# Reviewing an antibody interface with a CBS domain protein

The target was a CBS domain-containing protein from Actinomycetota, possibly a single domain of it, and the binder was an antibody Fv. All structures and outcomes here are model predictions, so experiments might show different binding effects.

Target sequence: MQVRNGMSSVVLTVGPDHTLRDAARQMTNRRVGAAVVLDPDGAGPAIITERDLLLSLAAGEDPDAERVGRHLTSDVVYAAPNWSLEEAAAAMVRGQFRHLIVIDGGSVCGLLSMRDIVRCWTEDGSICDVPEGARFLRTA

Starting design: VH: QVQLQESGPGLVAPSQSLSITCTVSGFPVEFYAVNWVRQPPGKGLEWLGMINWAGDTYYNSALKSRLSISKDNSKSQVFLKMNSLHTDDTARYYCARASHYGMAYWGQGTTVTVSS VL: DIVLTQSPASLSASVGETVTITCRASGNIKYRLAWYQQKQGKSPQLLVYYADVLEDGVPSRFSGSGSGTQYSLKINSLQPDDFGSYYCQHLYKGRSTFGGGTKLEIK

In silico complex, binder last:
């Protein structure tokens, strides 16, 4: 099974100058845990997640003053739509992240989460090829 | 582990062309931007150009008539070509992988001397 | 194109002092500024990006600040390992510009 089979092709996008409150509102309205950050002045697509919002809140920051661009990591991991779900899962475990931006032909075409991978494997029957050392949540 | 390594000619005569290869490992080059930066002896950093994840190229406007950047994703290589060399092009040449709003990973650089 | 003017061009300081290096942009760069350290004979190392976000592994005695056209790098309690050259950088629409650099020397 490939990344394209499990990814969400309708992706919430935000800009780096959006506030964290705006990002949180949009993620909540769309019921998603992450948004792709598009900055035409940047090196490529980035991601902001619920965890990033939580970290800002824990630090006591004002969500109406904080900008999305200040809460991006220096690294981003991309996947191709034709990668196997096993490759994607291994990358997430190795890099300790839960989302991959899917790029095809130089454009963002989707977003894949660890939850998406688990959903694909459980709906398809059994999980036989879980990467060595990978741990998934066993309860919903 | 992200690594970049430059390989170039060392010594080149004026009016000739320079070709430098950046070989990368630890990441799929097709999904990242790679920059070229040079530093003349005893001087500051000068940005030369960049090739982004989509294959688009951007160049220092003062140098763009002489520069060409390309890549081979299957070989994990990025190429810099500079034509019509002058002695002022003597420098250490670096490739660097972009991250958001910066360049987190640099090669060790390769020295190119342009001399008769 | 944006021009970045760093000041001072050189600075002498003692271990334990606090120093500030400034980078002035010719136009509003909206926090899109990075700071690098370069020790003699070595490749540059990213310290700060997006004006004030510290790169992983960089000591917290380094901090960036600024907005609009005025940005600063502050180094608290200088250590012997902090001496070298410092550069600011702006990235805009795939293009990049470096400041002229600041050489920080031990007094």
């Amino acid at each position: 099974m490939q990344v394209r089979n499990g990814m969400s092709s309708v992706v919430l996008t935000v800009g780096p100058d959006h506030t964290l409150r705006d990002a949180a509102r949009q993620m909540t309205n769309r019921r998603v845990g992450a948004a792709v950050v598009l900055d035409p002045d940047g090196a490529g697509p980035a991601i902001i997640t619920e965890r990033d919002l939580l970290l800002s809140l824990a630090a006591g920051e004002d969500p109406d003053a904080e900008r999305v661009g200040r809460h991006l990591t220096s690294d981003v991991v991309y996947a191709a739509p034709n990668w196997s779900l096993e490759e994607a899962a291994a990358a997430m475990v190795r890099g300790q992240f839960r989302h991959l931006i899917v790029i095809d032909g130089g454009s963002v075409c989707g977003l894949l989460s660890m939850r998406d991978i688990v959903r694909c494997w459980t709906e398809d029957g059994s999980i036989c090829d879980v990467p060595e050392g990978a741990r998934f949540l066993r309860t919903a | 582990q992200v690594q970049l390594q430059e390989s170039g000619p060392g010594l080149v005569a004026p009016s000739q062309s320079l070709s430098i290869t950046c070989t990368v490992s630890g990441f799929p080059v097709e999904f990242y931007a790679v920059n070229w930066v040079r530093q003349p002896p005893g001087k500051g950093l000068e940005w030369l150009g960049m090739i982004n994840w989509a294959g688009d190229t951007y160049y220092n406007s003062a140098l763009k008539s002489r520069l060409s950047i390309s890549k081979d994703n299957s070989k994990s290589q990025v190429f810099l070509k500079m034509n019509s060399l002058h002695t002022d092009d003597t420098a250490r040449y670096y490739c660097a992988r972009a991250s958001h709003y910066g360049m987190a990973y640099w090669g060790q650089g390769t020295t190119v001397t342009v001399s008769s | 194109d944006i021009v970045l003017t760093q000041s001072p061009a050189s600075l002498s300081a003692s271990v334990g002092e606090t120093v500030t290096i400034t980078c002035r942009a010719s136009g509003n760069i909206k926090y899109r500024l990075a700071w690098y350290q370069q020790k003699q004979g070595k490749s540059p190392q990213l310290l700060v990006y997006y004006a004030d976000v510290l790169e992983d592994g960089v000591p917290s005695r380094f901090s960036g600040s600024g907005s609009g056209t005025q940005y600063s790098l502050k180094i608290n309690s200088l250590q012997p390992d902090d001496f070298g050259s410092y550069y600011c950088q702006h990235l805009y629409k795939g293009r990049s510009t470096f400041g002229g650099g600041t050489k920080l020397e031990i007094k």

Numbering runs sequentially along each chain, not by an antibody scheme. Binder residues are labelled heavy or light; the others are the target's.

In the starting design, heavy Phe31 lay against the target's Tyr78 and Ile103, and heavy Trp53 covered Gly44, Pro45, Gly106 and Ser107. Heavy His100 touched Ala46 and Leu72, while heavy Tyr101 met Pro16 and hydrogen-bonded to Asp39. Light Arg32 formed salt bridges with Asp17, Asp39 and Asp41, and light Tyr50, Asp52 and Val53 gathered around Arg70.

## Arg70 and the acidic patch

Round 1 swapped heavy arginine 97 to lysine and light aspartate 52 to tyrosine. The result was far inferior by the score. Heavy Arg97 had made no steady target contact, whereas light Asp52 had paired with Arg70. Losing that charge pair may have hurt, but the variant had no reliable pose and the swaps could not be separated.

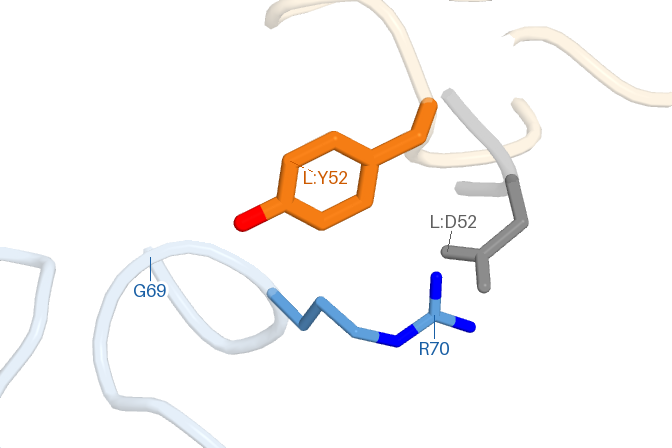
Light aspartate 52 to tyrosine near Gly69 and Arg70, with the old side chain gray, the new one orange and target residues blue. Only one of the repeated predictions is pictured each time, with dashes for its possible hydrogen bonds; a bond that most other predictions lack is treated as absent in the text.

In round 2, heavy tyrosine 101 to histidine scored as inferior. Tyrosine had packed against Pro16 and Asp39 and hydrogen-bonded to the latter. The shorter histidine perhaps could not do both, though its placement was uncertain.

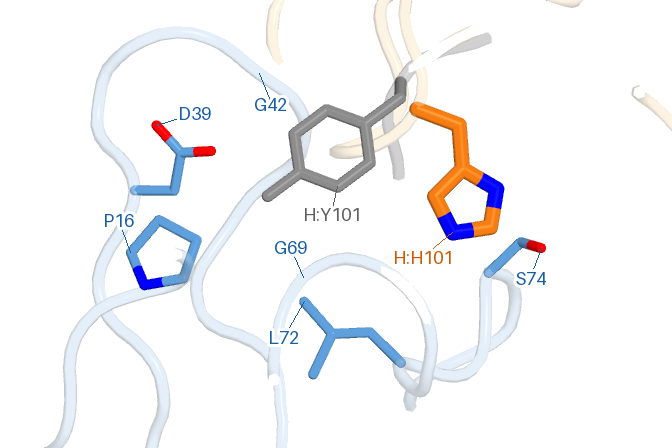
Heavy tyrosine 101 to histidine near Pro16, Asp39 and Leu72.

Round 3 combined light arginine 32 to leucine with light tyrosine 50 to phenylalanine, and was far inferior. The swaps removed the charge facing three target aspartates and the hydroxyl bonded to Asp17. Either loss could have mattered, and no dependable pose emerged.

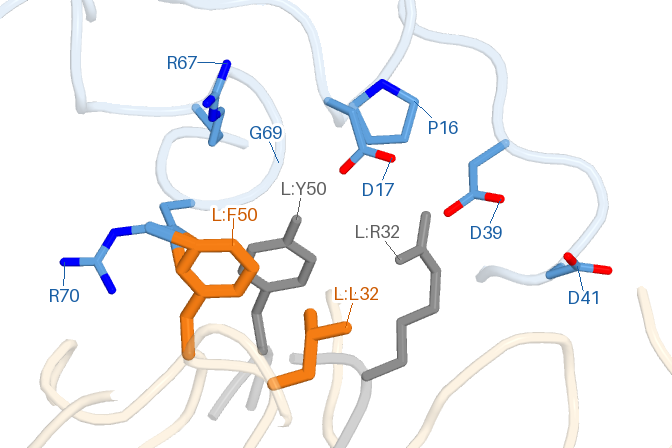
Light arginine 32 to leucine and tyrosine 50 to phenylalanine near Asp17, Asp39, Asp41 and Arg70.

## The Tyr78 and Ile103 surface

Heavy phenylalanine 31 to methionine, in round 4, left the score about level and was not kept. Methionine still touched Tyr78 but not Ile103, and heavy Trp53 and Tyr101 lost some packing. A flexible hydrophobic side chain apparently could stand in for the ring.

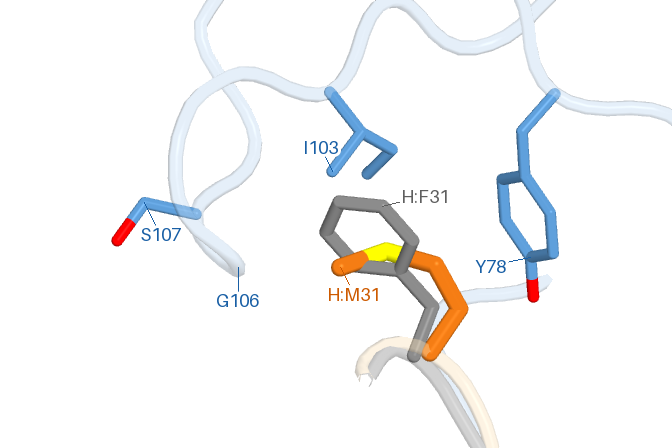
Heavy phenylalanine 31 to methionine near Tyr78 and Ile103, with the old binder laid onto the new pose.

Round 5 took heavy phenylalanine 31 to aspartate, which proved inferior. The model could not place this variant confidently. A short, charged side chain probably suited Tyr78 and Ile103 less well than either hydrophobic one.

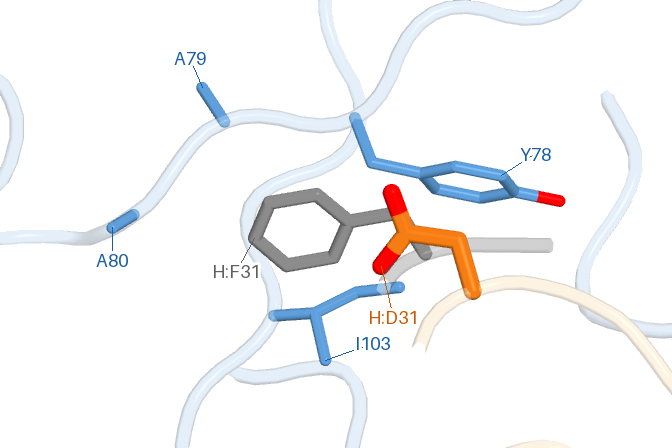
Heavy phenylalanine 31 to aspartate near Tyr78, Ala80 and Ile103.

## Around Asp39, Leu72 and Arg70

Round 6 paired heavy tyrosine 101 to phenylalanine with light aspartate 52 to tryptophan. By the score it was far inferior. Both the hydroxyl for Asp39 and the charge for Arg70 were gone, and the pose was uncertain, so neither swap alone could be blamed.

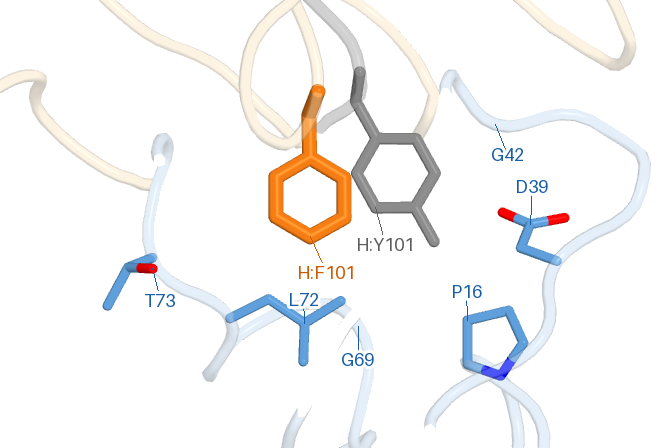
Heavy tyrosine 101 to phenylalanine near Pro16, Asp39 and Leu72, with the variant laid onto the earlier design's pose.

In round 7, heavy histidine 100 to lysine was superior and became the best design so far. Lysine gave up Ala46, kept Leu72, and added a hydrogen bond to Ser74 and a backbone-to-backbone one with Ala43. Light Tyr50 also bonded to the Pro16 backbone. Lysine's long carbon chain and polar tip plausibly let it pack and bond at once.

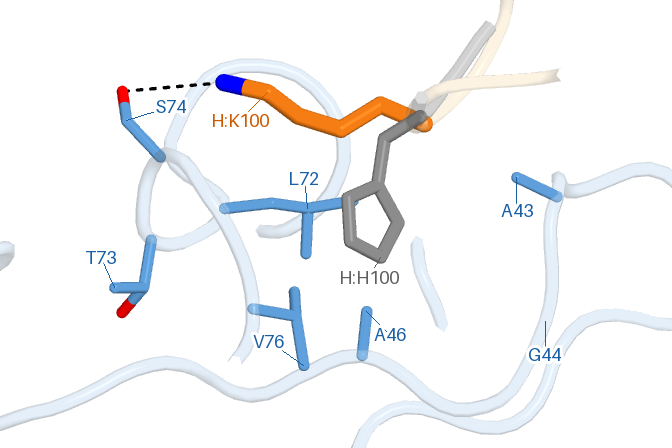
Heavy histidine 100 to lysine near Ala43, Ala46, Leu72 and Ser74.

Round 8 tried heavy tyrosine 101 to isoleucine, with a far inferior result. Tyrosine had been bonding to Asp39 and packing against it, Asp41, Gly42, Gly69 and Leu72. Isoleucine, which yielded no settled pose, likely lacked the reach and polar tip for this site.

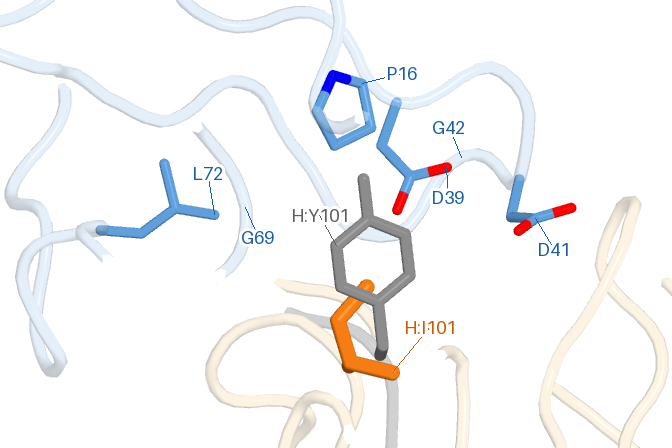
Heavy tyrosine 101 to isoleucine near Asp39, Gly42, Gly69 and Leu72.

## Trp83 and the loop from Asp39 to Ala43

Round 9 swapped heavy proline 28 to phenylalanine and heavy serine 99 to aspartate. The pair was superior, and both were carried forward. Proline had made no lasting contact, but phenylalanine lay against Trp83, while heavy position 99 only grazed Ala43 before and after. Heavy Phe31 gained Ala80, although a few contacts lapsed, including heavy Lys100's bond to Ser74. The new aromatic packing was a plausible cause, but neither swap was tested alone.

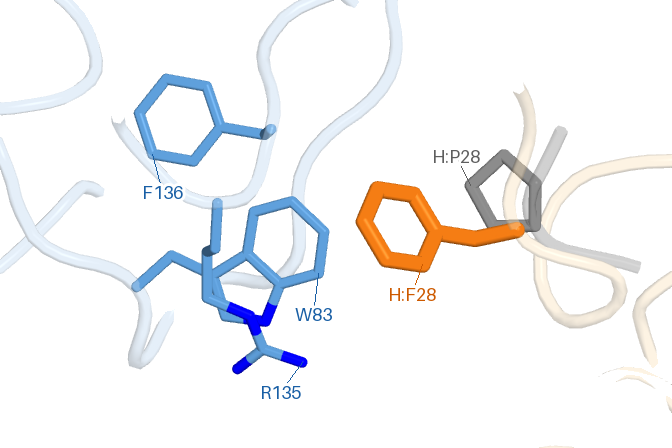
Heavy proline 28 to phenylalanine near Trp83, Arg135 and Phe136.

Heavy tyrosine 101 to asparagine came out far inferior in round 10. Where tyrosine had packed and bonded, asparagine merely brushed Asp39 and Asp41. Heavy Lys100 also lost Ala43 and Leu72. Polarity without the ring's length and bulk seemed insufficient.

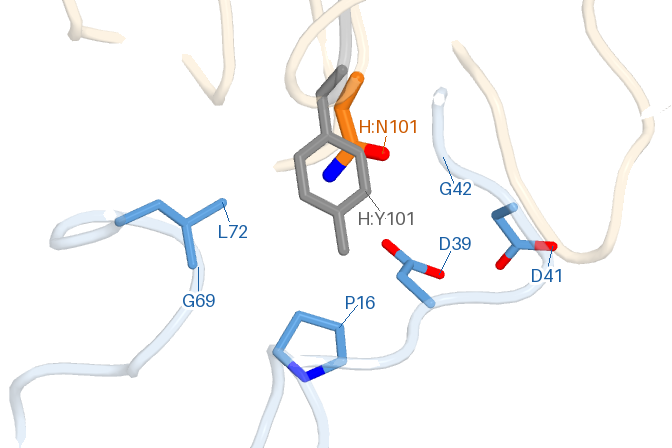
Heavy tyrosine 101 to asparagine near Asp39, Asp41, Gly42 and Leu72.

## Arg70, Asp41 and the Pro45 surface

Round 11 brought light valine 53 to glutamate and light tyrosine 92 to arginine, and the score judged it inferior. Glutamate kept valine's packing on Arg70 and added a salt bridge, while arginine rested on Asp41, which tyrosine had scarcely reached. Heavy Trp53 traded Ala43 for Ile103. These contacts did not explain the decline.

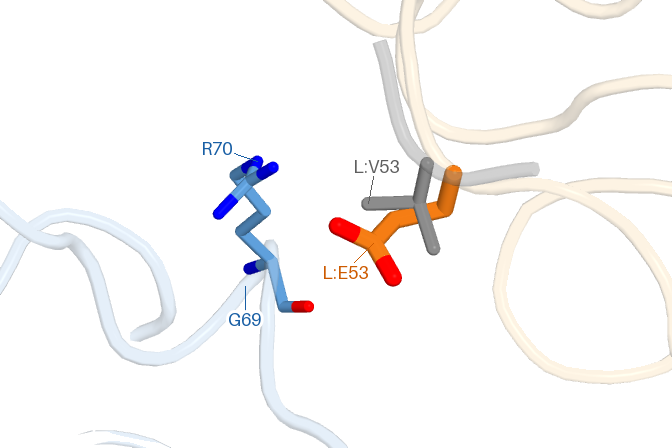
Light valine 53 to glutamate near Gly69 and Arg70.

In round 12, heavy tryptophan 53 to phenylalanine was superior and became the best design so far. Phenylalanine kept Gly44, Pro45 and Gly106 and reached Ile103, giving up Ala43 and a hydrogen bond to the Gly106 backbone. Light Asp52 gained packing on Arg70, while light Tyr50 lost its bond to Asp17. A single ring may have fitted this surface more closely.

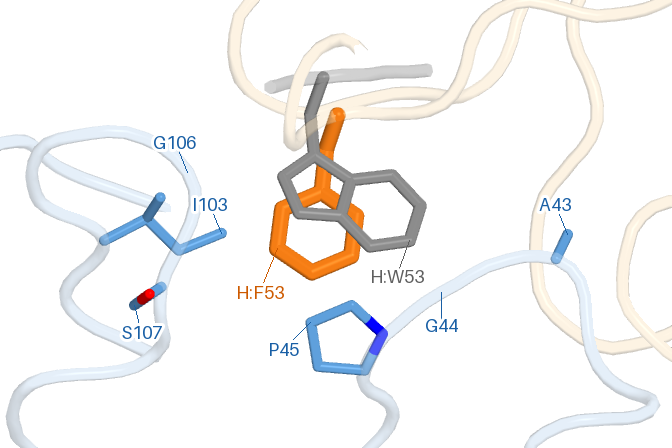
Heavy tryptophan 53 to phenylalanine near Gly44, Pro45, Ile103 and Gly106.

Round 13 changed light arginine 32 to histidine, which was far inferior. Salt bridges to Asp17, Asp39 and Asp41 gave way to a hydrogen bond with Asp17, and heavy Tyr101 lost Asp39, despite new heavy-chain contacts nearby. Histidine, shorter and mostly neutral, presumably could not span or offset the clustered negative charges.

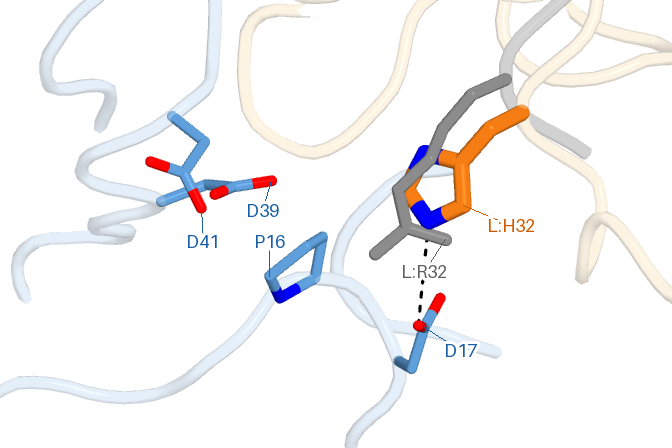
Light arginine 32 to histidine near Asp17, Asp39 and Asp41.

Heavy phenylalanine 53 to tyrosine made no real difference to the score in round 14, so phenylalanine stayed. Both rings touched Gly44, Pro45, Ile103 and Gly106, and the hydroxyl found no partner.

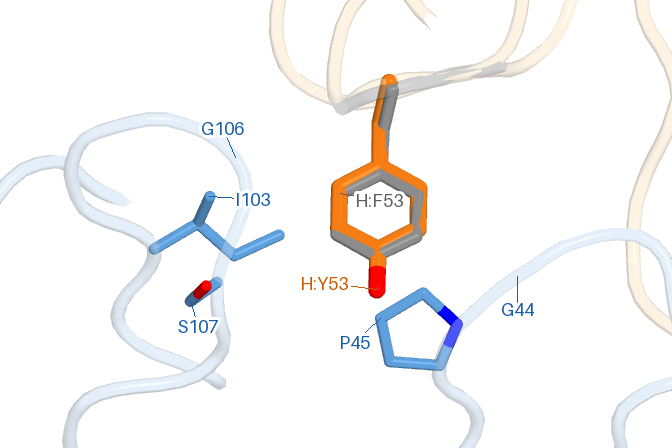
Heavy phenylalanine 53 to tyrosine near Gly44, Pro45, Ile103 and Gly106.

In round 15, heavy tyrosine 101 to arginine was far inferior. Tyrosine had engaged Asp39, Gly42 and Leu72, but arginine held no steady contact despite the nearby aspartates, and heavy Lys100 lost its bond to Ala43. Shape seemed to count for more here than opposite charge.

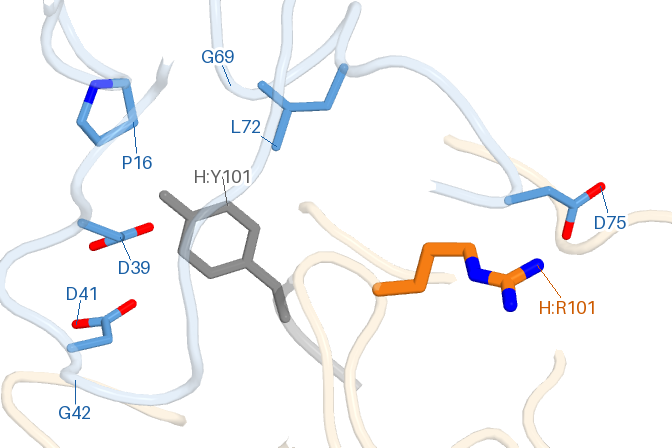
Heavy tyrosine 101 to arginine near Asp39, Asp41, Gly42 and Leu72.

## The resulting interface

The best design overall came from round 12 and carried heavy Phe28, Phe53, Asp99 and Lys100, with the light chain unchanged. It was far superior to the start by the score, and its predicted interface was confident.

Final design: VH: QVQLQESGPGLVAPSQSLSITCTVSGFFVEFYAVNWVRQPPGKGLEWLGMINFAGDTYYNSALKSRLSISKDNSKSQVFLKMNSLHTDDTARYYCARADKYGMAYWGQGTTVTVSS VL: DIVLTQSPASLSASVGETVTITCRASGNIKYRLAWYQQKQGKSPQLLVYYADVLEDGVPSRFSGSGSGTQYSLKINSLQPDDFGSYYCQHLYKGRSTFGGGTKLEIK

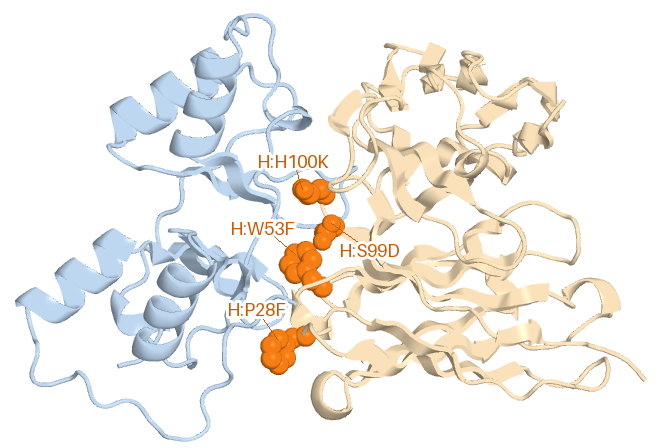
The whole final complex, with the target pale blue, the binder pale orange and side chains that differ from the start as orange spheres.

## What this target wants from a binder

The predictions favored a long cation at light 32 for Asp17, Asp39 and Asp41, and tyrosine at heavy 101 to bond with Asp39 while packing against Gly42 and Leu72. Beside it, they preferred lysine to histidine at heavy 100, reaching Ala43, Leu72 and Ser74.

They also favored a hydrophobic side chain at heavy 31 for Tyr78 and Ile103, and a single aromatic ring at heavy 53 over Gly44, Pro45 and Gly106. Phenylalanine at heavy 28 against Trp83, and light Tyr50 and Asp52 at Arg70, looked worth keeping, though each was changed only alongside another swap.

The predictions argued against replacing light Arg32 or heavy Tyr101, putting aspartate at heavy 31, or assuming that an added salt bridge would improve a design.